A site made of short strands and proline-rich loops poses an awkward chemical problem: a binder must cover exposed nonpolar side chains while satisfying the acidic groups and backbone amides between them. The site considered here belonged to a PKD domain-containing protein from Pimelobacter, possibly a single domain of it, and the binder was a nanobody. Nothing was measured at the bench; all structures and effects came from computational prediction.

Target sequence: MRHTGAGGGGGDSPSASAPSAPAIILGAGACGAADGLADAIRGASEATFCPGTTPTQPTLTLADIRRAFAELPLPTPTLVIQPPDGVTLVNFDTNFYTAHTAPLTRTVTLLGQRVTIRATPAAYTWTYGDGAARTTADPGAPYPDLRVTHRYERKGVYRARLAVTYDGSYRVGQGGPWRAIPGRVTVAGAPQGLRAVEATPTLVGY

Starting nanobody: DVQLQESGGGLVQAGGSLRLSCAASGSILDMMNVGWWRQAPGKEREFVARIFNNGLSYLADSVKGRFTISIDSAENTLALQMNRLKPEDTAVYYCFAFRGRNYWGQGTQVTVSS

Backbone model:
């Protein structure tokens, strides 16, 4: 009497509350095929048994991985606006950027298997609060390198916002290849207040 | 690494004028904006005026029409001309500049007596 198939530690199903906890690697199953003489087994020669093993080992699906990616606790993006004190001029190139550009890697346990998910920033959506929006691959840059700018055409109070869209990839086990996760995840940051004011021309002596 | 030093503060009667100056050790023209803030005793620091790197200025409503902000690029100085001064203008006046971070002067006292 011998165990065959995948034995597994008791991993939880991953959930939104499953941060980068170490995955339990599901090795070979706990149950192997019977090794003894198969004389008790004609056409079905497997005297297979596993305490706590199942012949229907759970199969990790792409849907399981996509769900884990969608529930990954990704950091809230930080929007930086320049000038930094919440005031810009009408028709001034107001600068927008974020330092949140690095990929994030988390390891989760799905159906007893260790899965590493990598979330990579792929797009930045800037909502300026005046009805305009822009999506860029560029995260912007601090002054003087103005890469993402917006001009407010009227005085007013606006709420600007950054959302980051991530591509996902995953790896099963320690050395498996990275594979794409279909579907993207978008995380929106908190809005940031900004007032556009009308300028007074600077008079140069008369 | 920009250092700012204010001058031109003092005591003046209401209705009078003062001109504040701010000397800078780095190029004012390289800043995204430069300007003035003030702090009265027991109050929070408040904005007074600024010049943006496009040459346009913005002044607080309480000083519009009375104060004028300017840059002397040859001297690398920022100035605040304050006319028709009121007792409410009494404060320590701070020069500031922004490029990636804020730079502040030490402040100069302006006192307006009635």

Residues were numbered sequentially along each chain, without an antibody scheme. Every mutation was made in the nanobody, and each mutant was compared with the parent sequence, meaning the best design up to that point.

The first mutant had serine in place of Met32, a CDR1 residue that lay against the target's Gln82, Pro83, Phe92 and Tyr143. Predicted affinity fell sharply, and no reliable binding mode emerged. Serine was probably too short and polar to fill the space among these residues.

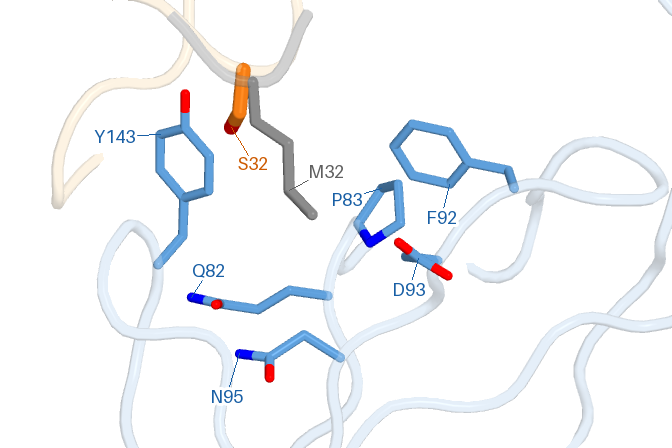
Serine in place of Met32, overlaid on the parent's pose near target Gln82, Pro83, Phe92 and Tyr143, with the old side chain gray, the new one orange and the target blue. Here and below, any dashes link polar atoms that lie close in one sampled model; only those that persist from model to model count as bonds in the text.

In CDR2, valine was tried in place of Leu56, which rested on the target's Ala199 and Pro201. This was predicted to destabilize the complex severely, leaving the nanobody's position uncertain. Although also hydrophobic, valine is shorter and branches nearer the backbone, which may have spoiled the fit.

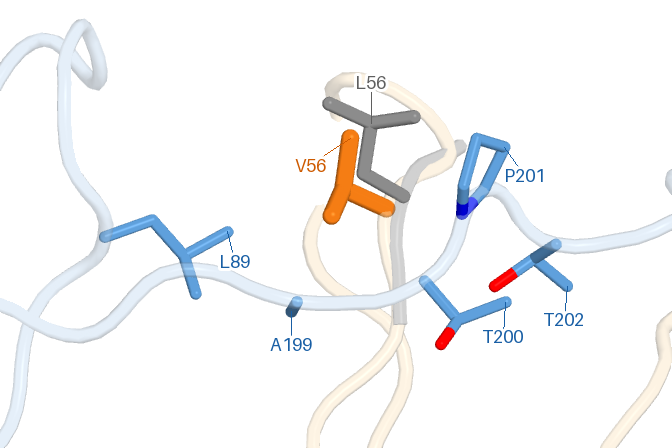
Valine in place of Leu56, with target Ala199 and Pro201.

Glutamate in place of Asn54 altered a CDR2 residue in contact with the target's Phe92. Computed binding dropped steeply, and the mutant could not be placed with confidence. A carboxylate is costly to strip of water, and an aromatic neighbor presumably offered little in return.

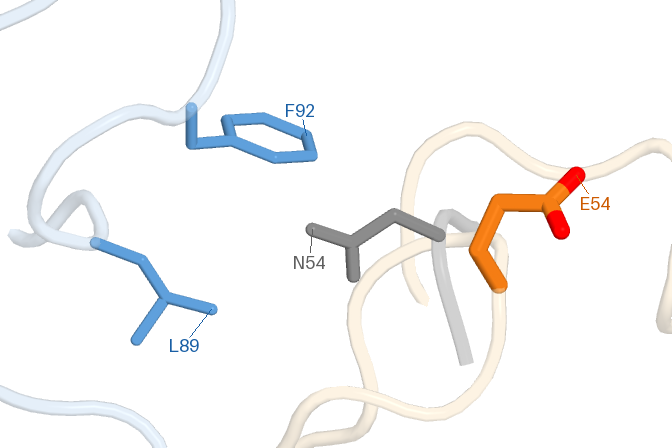
Glutamate in place of Asn54, with target Leu89 and Phe92.

The next mutant combined isoleucine in place of Met32, histidine in place of Ile51 and serine in place of Gly55. The methionine had lain in the target's Pro83 and Phe92 cluster, while Ile51 touched target Thr202 and the Gly55 backbone hydrogen-bonded to it. The combination was predicted to weaken binding greatly. With no dependable structure, the loss could not be assigned to any one mutation.

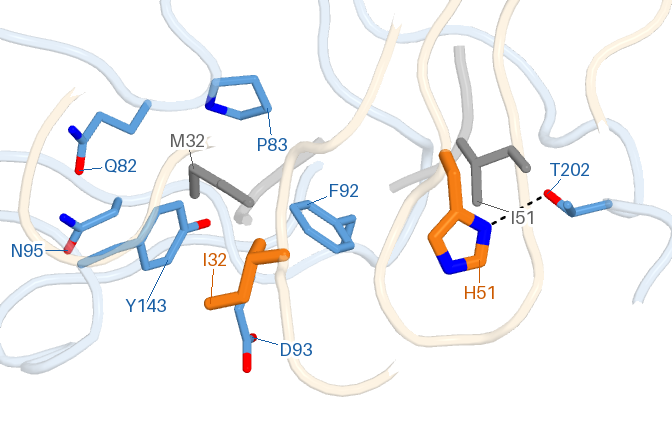
Isoleucine in place of Met32 and histidine in place of Ile51, with target Pro83, Phe92, Tyr143 and Thr202.

Isoleucine in place of Leu56 revisited the contact with target Ala199 and Pro201. Predicted affinity fell a long way, and the arrangement of the chains was unresolved. Since isoleucine matches leucine in size but shares valine's β-branch, both results suggested that shape mattered here.

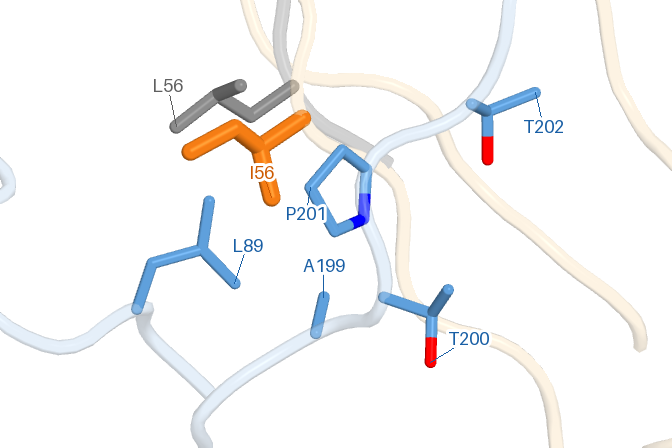
Isoleucine in place of Leu56, with target Ala199 and Pro201.

Histidine was then put in place of Tyr58, whose ring spanned the target's Val87 and Val197 from CDR2. The mutation was predicted to stabilize the complex, and this mutant became the parent sequence. His58 kept only the Val197 contact. A smaller ring may have been easier to accommodate, but the contacts alone did not explain the gain.

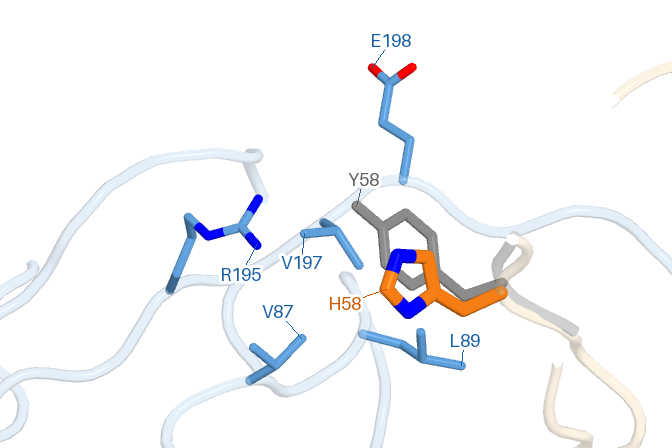
Histidine in place of Tyr58, with target Val87 and Val197.

Asparagine in place of Arg50 changed the CDR2 residue that formed a salt bridge with the target's Asp85. Computed binding went down drastically, with no trustworthy model of the complex. Short and neutral, asparagine probably could neither reach the aspartate nor balance its charge.

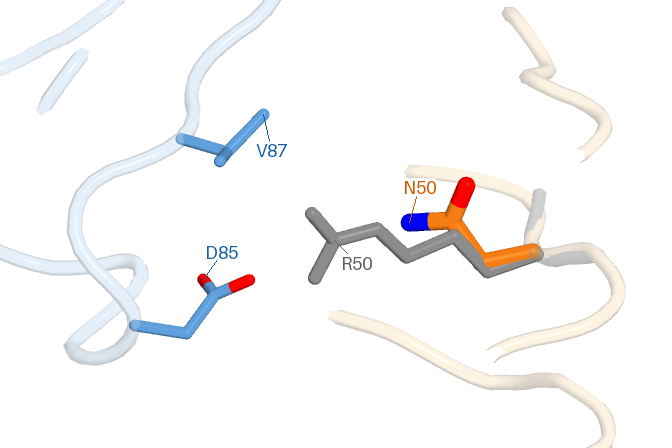
Asparagine in place of Arg50, overlaid on the parent's pose near target Asp85 and Val87.

Another mutant carried methionine in place of Phe52, tryptophan in place of Asn54 and methionine in place of Arg99. On the target, Phe52 had touched Pro83, Leu89 and Phe92, Asn54 had touched Phe92, and Arg99 of CDR3 had lain along Tyr143 and Pro144. A large destabilization was predicted, and no clear binding mode remained. Losing a ring, adding bulk or removing a charge could each have contributed.

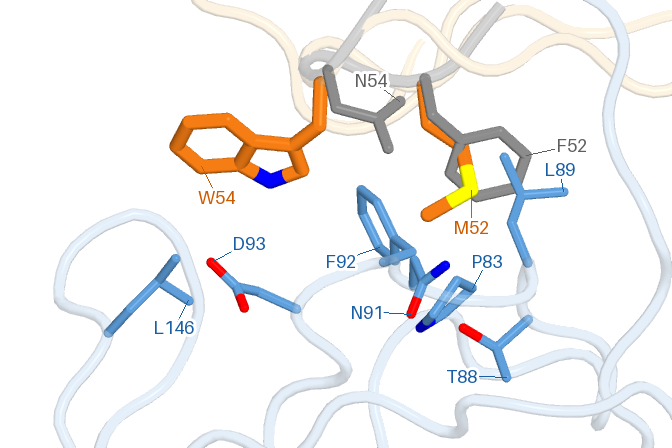
Methionine in place of Phe52 and tryptophan in place of Asn54, overlaid on the parent's pose near target Pro83, Leu89 and Phe92.

Asparagine in place of Asp30, glycine in place of Ser57 and phenylalanine in place of His58 were tested together. The Asp30 backbone had hydrogen-bonded to target Tyr143, Ser57 had bonded to the backbone of target Thr200 through both main chain and side chain, and His58 had touched target Val197. Predicted affinity fell, though less drastically. The main-chain bonds survived, the serine's side-chain bond vanished, Phe58 reached target Val87 as well as Val197, and the nanobody's Ser73 met target Tyr206. Glycine's flexibility may have offset the extra packing, but no mutation was isolated.

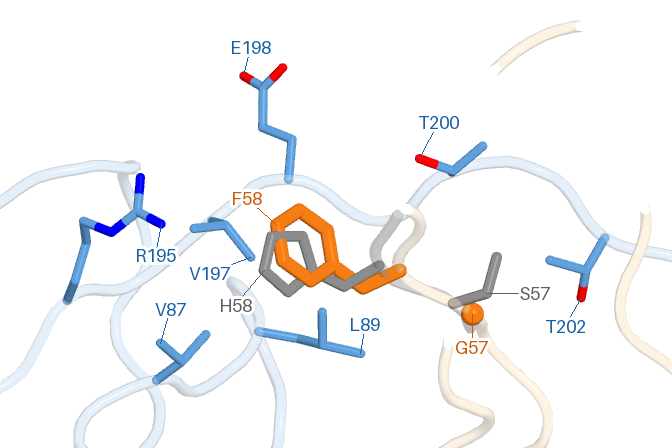
Glycine in place of Ser57 and phenylalanine in place of His58, with target Val87, Val197 and Thr200.

Tyrosine in place of Arg50 again changed the partner of target Asp85. It was predicted to weaken binding markedly, and the docking was uncertain. Neither a small neutral residue nor a large one had stood in for arginine, which pointed to the importance of its charge.

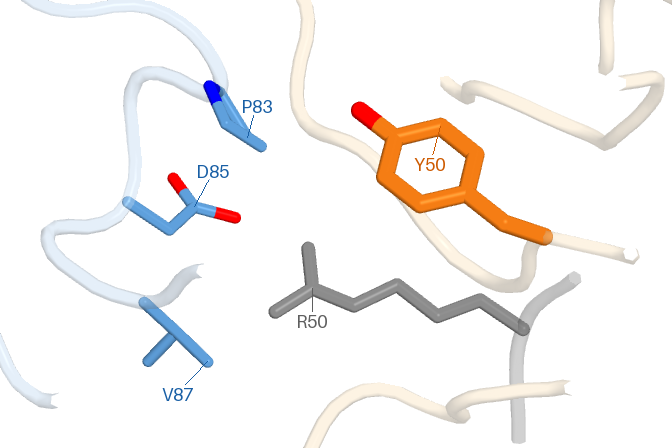
Tyrosine in place of Arg50, with target Pro83, Asp85 and Val87.

Arginine in place of Ser57 probed the hydrogen bonds to the backbone of target Thr200. Computed binding went up, and the mutation was carried forward. Arg57 kept only the main-chain bond, but the nanobody's Leu59 backbone now also bonded to Thr200, and its Leu56 reached target Leu89. The benefit seemed to come from a better seating of this stretch of CDR2, since the arginine side chain found no evident partner.

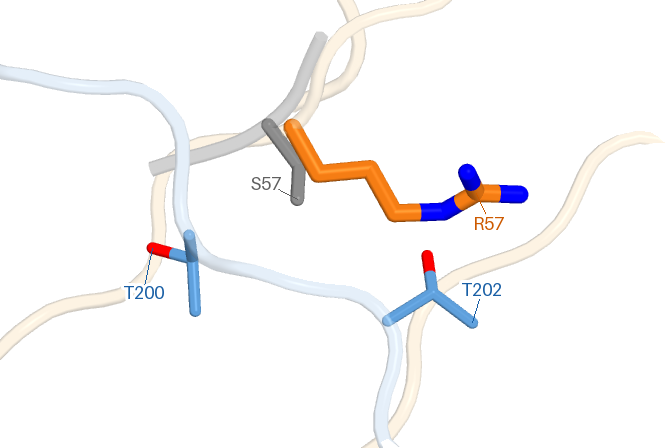
Arginine in place of Ser57, with target Thr200 and Thr202.

Valine in place of Arg50 was next joined by phenylalanine in place of Arg57 and tyrosine in place of Gly100. Arg50 had bonded to target Asp85 and the Val87 backbone, Arg57 had paired with target Thr200, and Gly100 of CDR3 had grazed target Gln82 and Tyr143. Predicted affinity fell heavily, without a credible structure. Removal of the salt bridge may have sufficed, although the other mutations could have added to the loss.

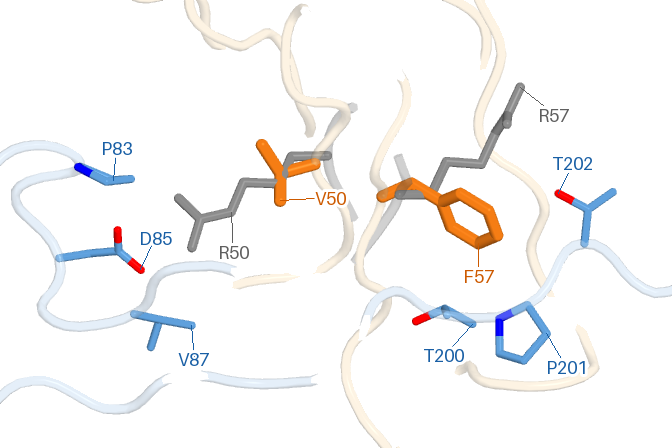
Valine in place of Arg50 and phenylalanine in place of Arg57, overlaid on the parent's pose near target Asp85, Val87 and Thr200.

A further mutant had arginine in place of Asn33, tyrosine in place of Phe52 and arginine in place of Asn53. Asn33 of CDR1 had only brushed target Pro83, Phe52 had sat among target Pro83, Leu89 and Phe92, and Asn53 had hydrogen-bonded to target Tyr143. The set was predicted to destabilize the complex greatly, and its geometry was left undefined. Bulkier, polar groups may have crowded this largely nonpolar patch.

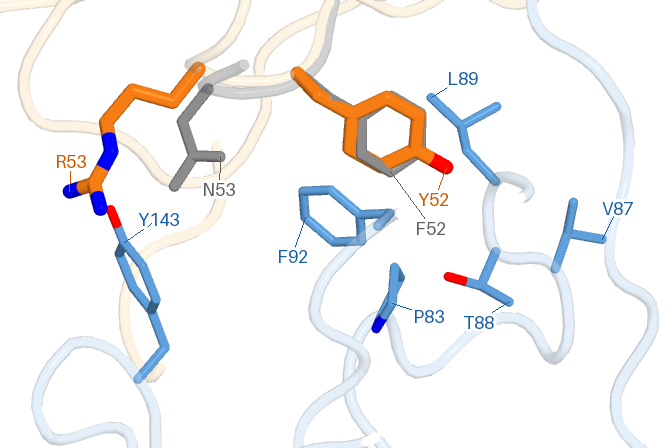
Tyrosine in place of Phe52 and arginine in place of Asn53, overlaid on the parent's pose near target Pro83, Leu89, Phe92 and Tyr143.

Leucine in place of Asn33, at the edge of target Pro83, was combined with glycine in place of Arg101 and serine in place of Asn102, CDR3 residues with no persistent target contact. This mutant was predicted to strengthen binding and became the parent sequence. Leu33 now sat against Pro83, Ser102 lightly touched target Pro84, Gly101 stayed clear, and Arg50 gained packing against target Val87. Leucine plausibly suited the proline ring, though the credit belonged to the set as a whole.

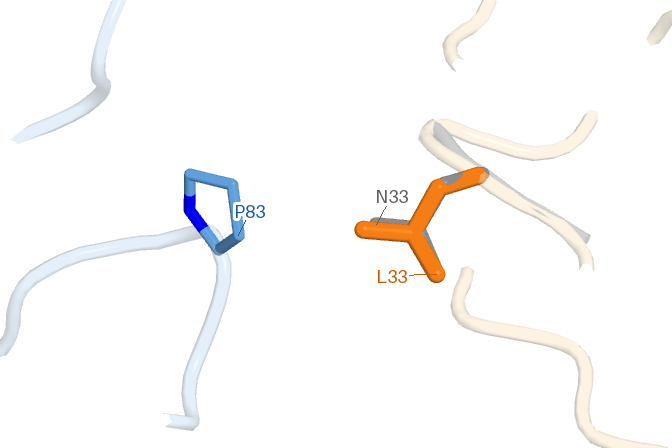
Leucine in place of Asn33, with target Pro83.

Isoleucine in place of Phe52 tested the contact with target Pro83, Leu89 and Phe92 on its own. Computed binding went down sharply, and no convincing complex formed in the model. A branched aliphatic group apparently could not reproduce the reach and flat face of the phenyl ring.

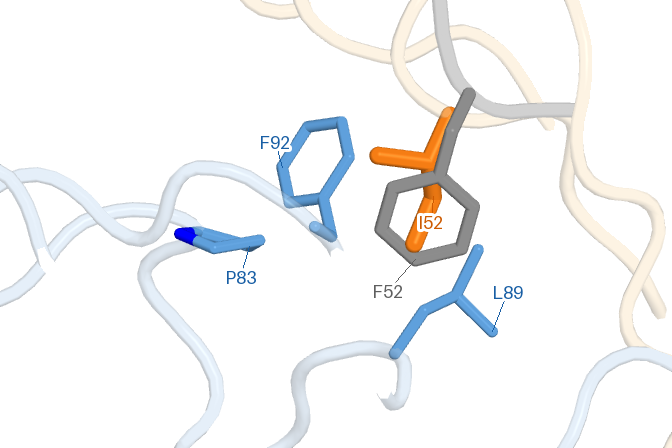
Isoleucine in place of Phe52, overlaid on the parent's pose near target Pro83, Leu89 and Phe92.

In CDR3, tryptophan was put in place of Phe98, which leaned on target Gln82 and Pro84. Predicted affinity fell. Trp98 retained those contacts, but the salt bridge from Arg50 to target Asp85 was lost, perhaps because the larger ring shifted the neighboring target loop.

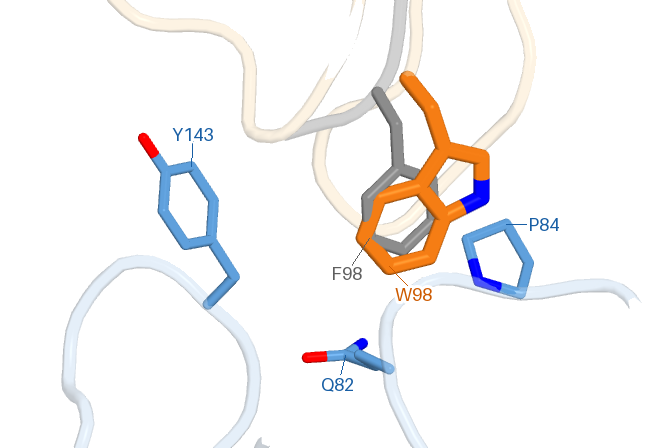
Tryptophan in place of Phe98, with target Gln82 and Pro84.

Aspartate in place of Gly100 added a charge where the nanobody skimmed target Gln82 and Tyr143. Computed binding was essentially unchanged, and the parent sequence was retained. Asp100 made no lasting contact; the nanobody's Met31 gained a backbone hydrogen bond to Tyr143 while Arg99 lost target Pro144, changes that may have cancelled.

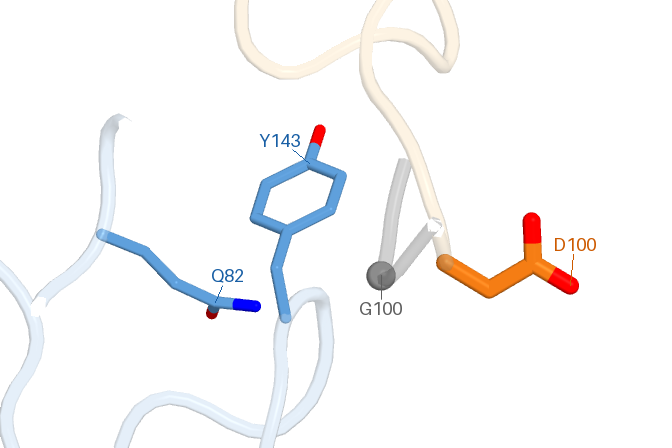
Aspartate in place of Gly100, with target Gln82 and Tyr143.

Threonine in place of Asn54 returned to the contact with target Phe92. Predicted affinity held about level, so the parent sequence stood. Thr54 still touched Phe92, suggesting that this position accepted a small neutral residue more readily than the longer, charged glutamate.

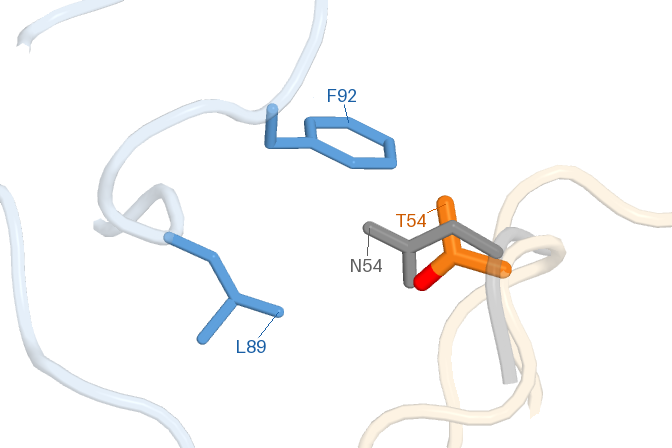
Threonine in place of Asn54, with target Leu89 and Phe92.

The best design overall thus carried Leu33, Arg57, His58, Gly101 and Ser102. It was predicted to bind far more strongly than the starting nanobody, through a confidently modelled interface.

Final nanobody: DVQLQESGGGLVQAGGSLRLSCAASGSILDMMLVGWWRQAPGKEREFVARIFNNGLRHLADSVKGRFTISIDSAENTLALQMNRLKPEDTAVYYCFAFRGGSYWGQGTQVTVSS

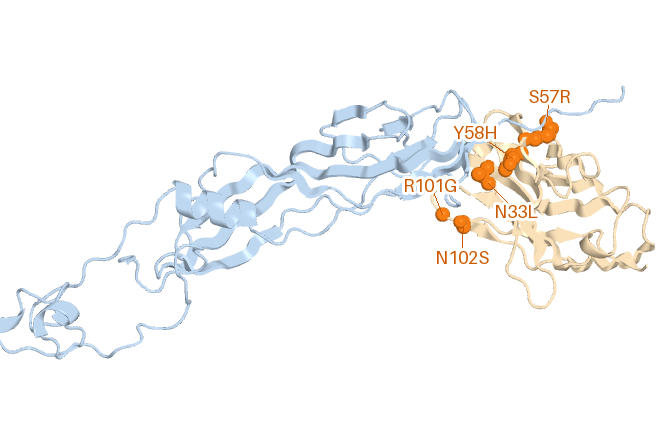
The final complex, with the target pale blue, the nanobody pale orange and the side chains that differ from the start as orange spheres.

Taken together, the predictions favored a binder that covered the target's Pro83, Leu89 and Phe92 with well-fitted nonpolar side chains: methionine at 32, phenylalanine at 52, leucine at 56 and, on less direct evidence, leucine at 33. They favored arginine at 50 opposite target Asp85, a small neutral residue at 54, histidine at 58 against target Val197, and phenylalanine at 98 against target Gln82 and Pro84. Arginine at 57 accompanied backbone bonding to target Thr200, while the nanobody's Asp30, Asn53 and Arg99 held target Tyr143. The changes to avoid, by these predictions, were removing the charge at 50, β-branching at 52 or 56, a small polar residue at 32, glutamate at 54 and extra bulk at 98.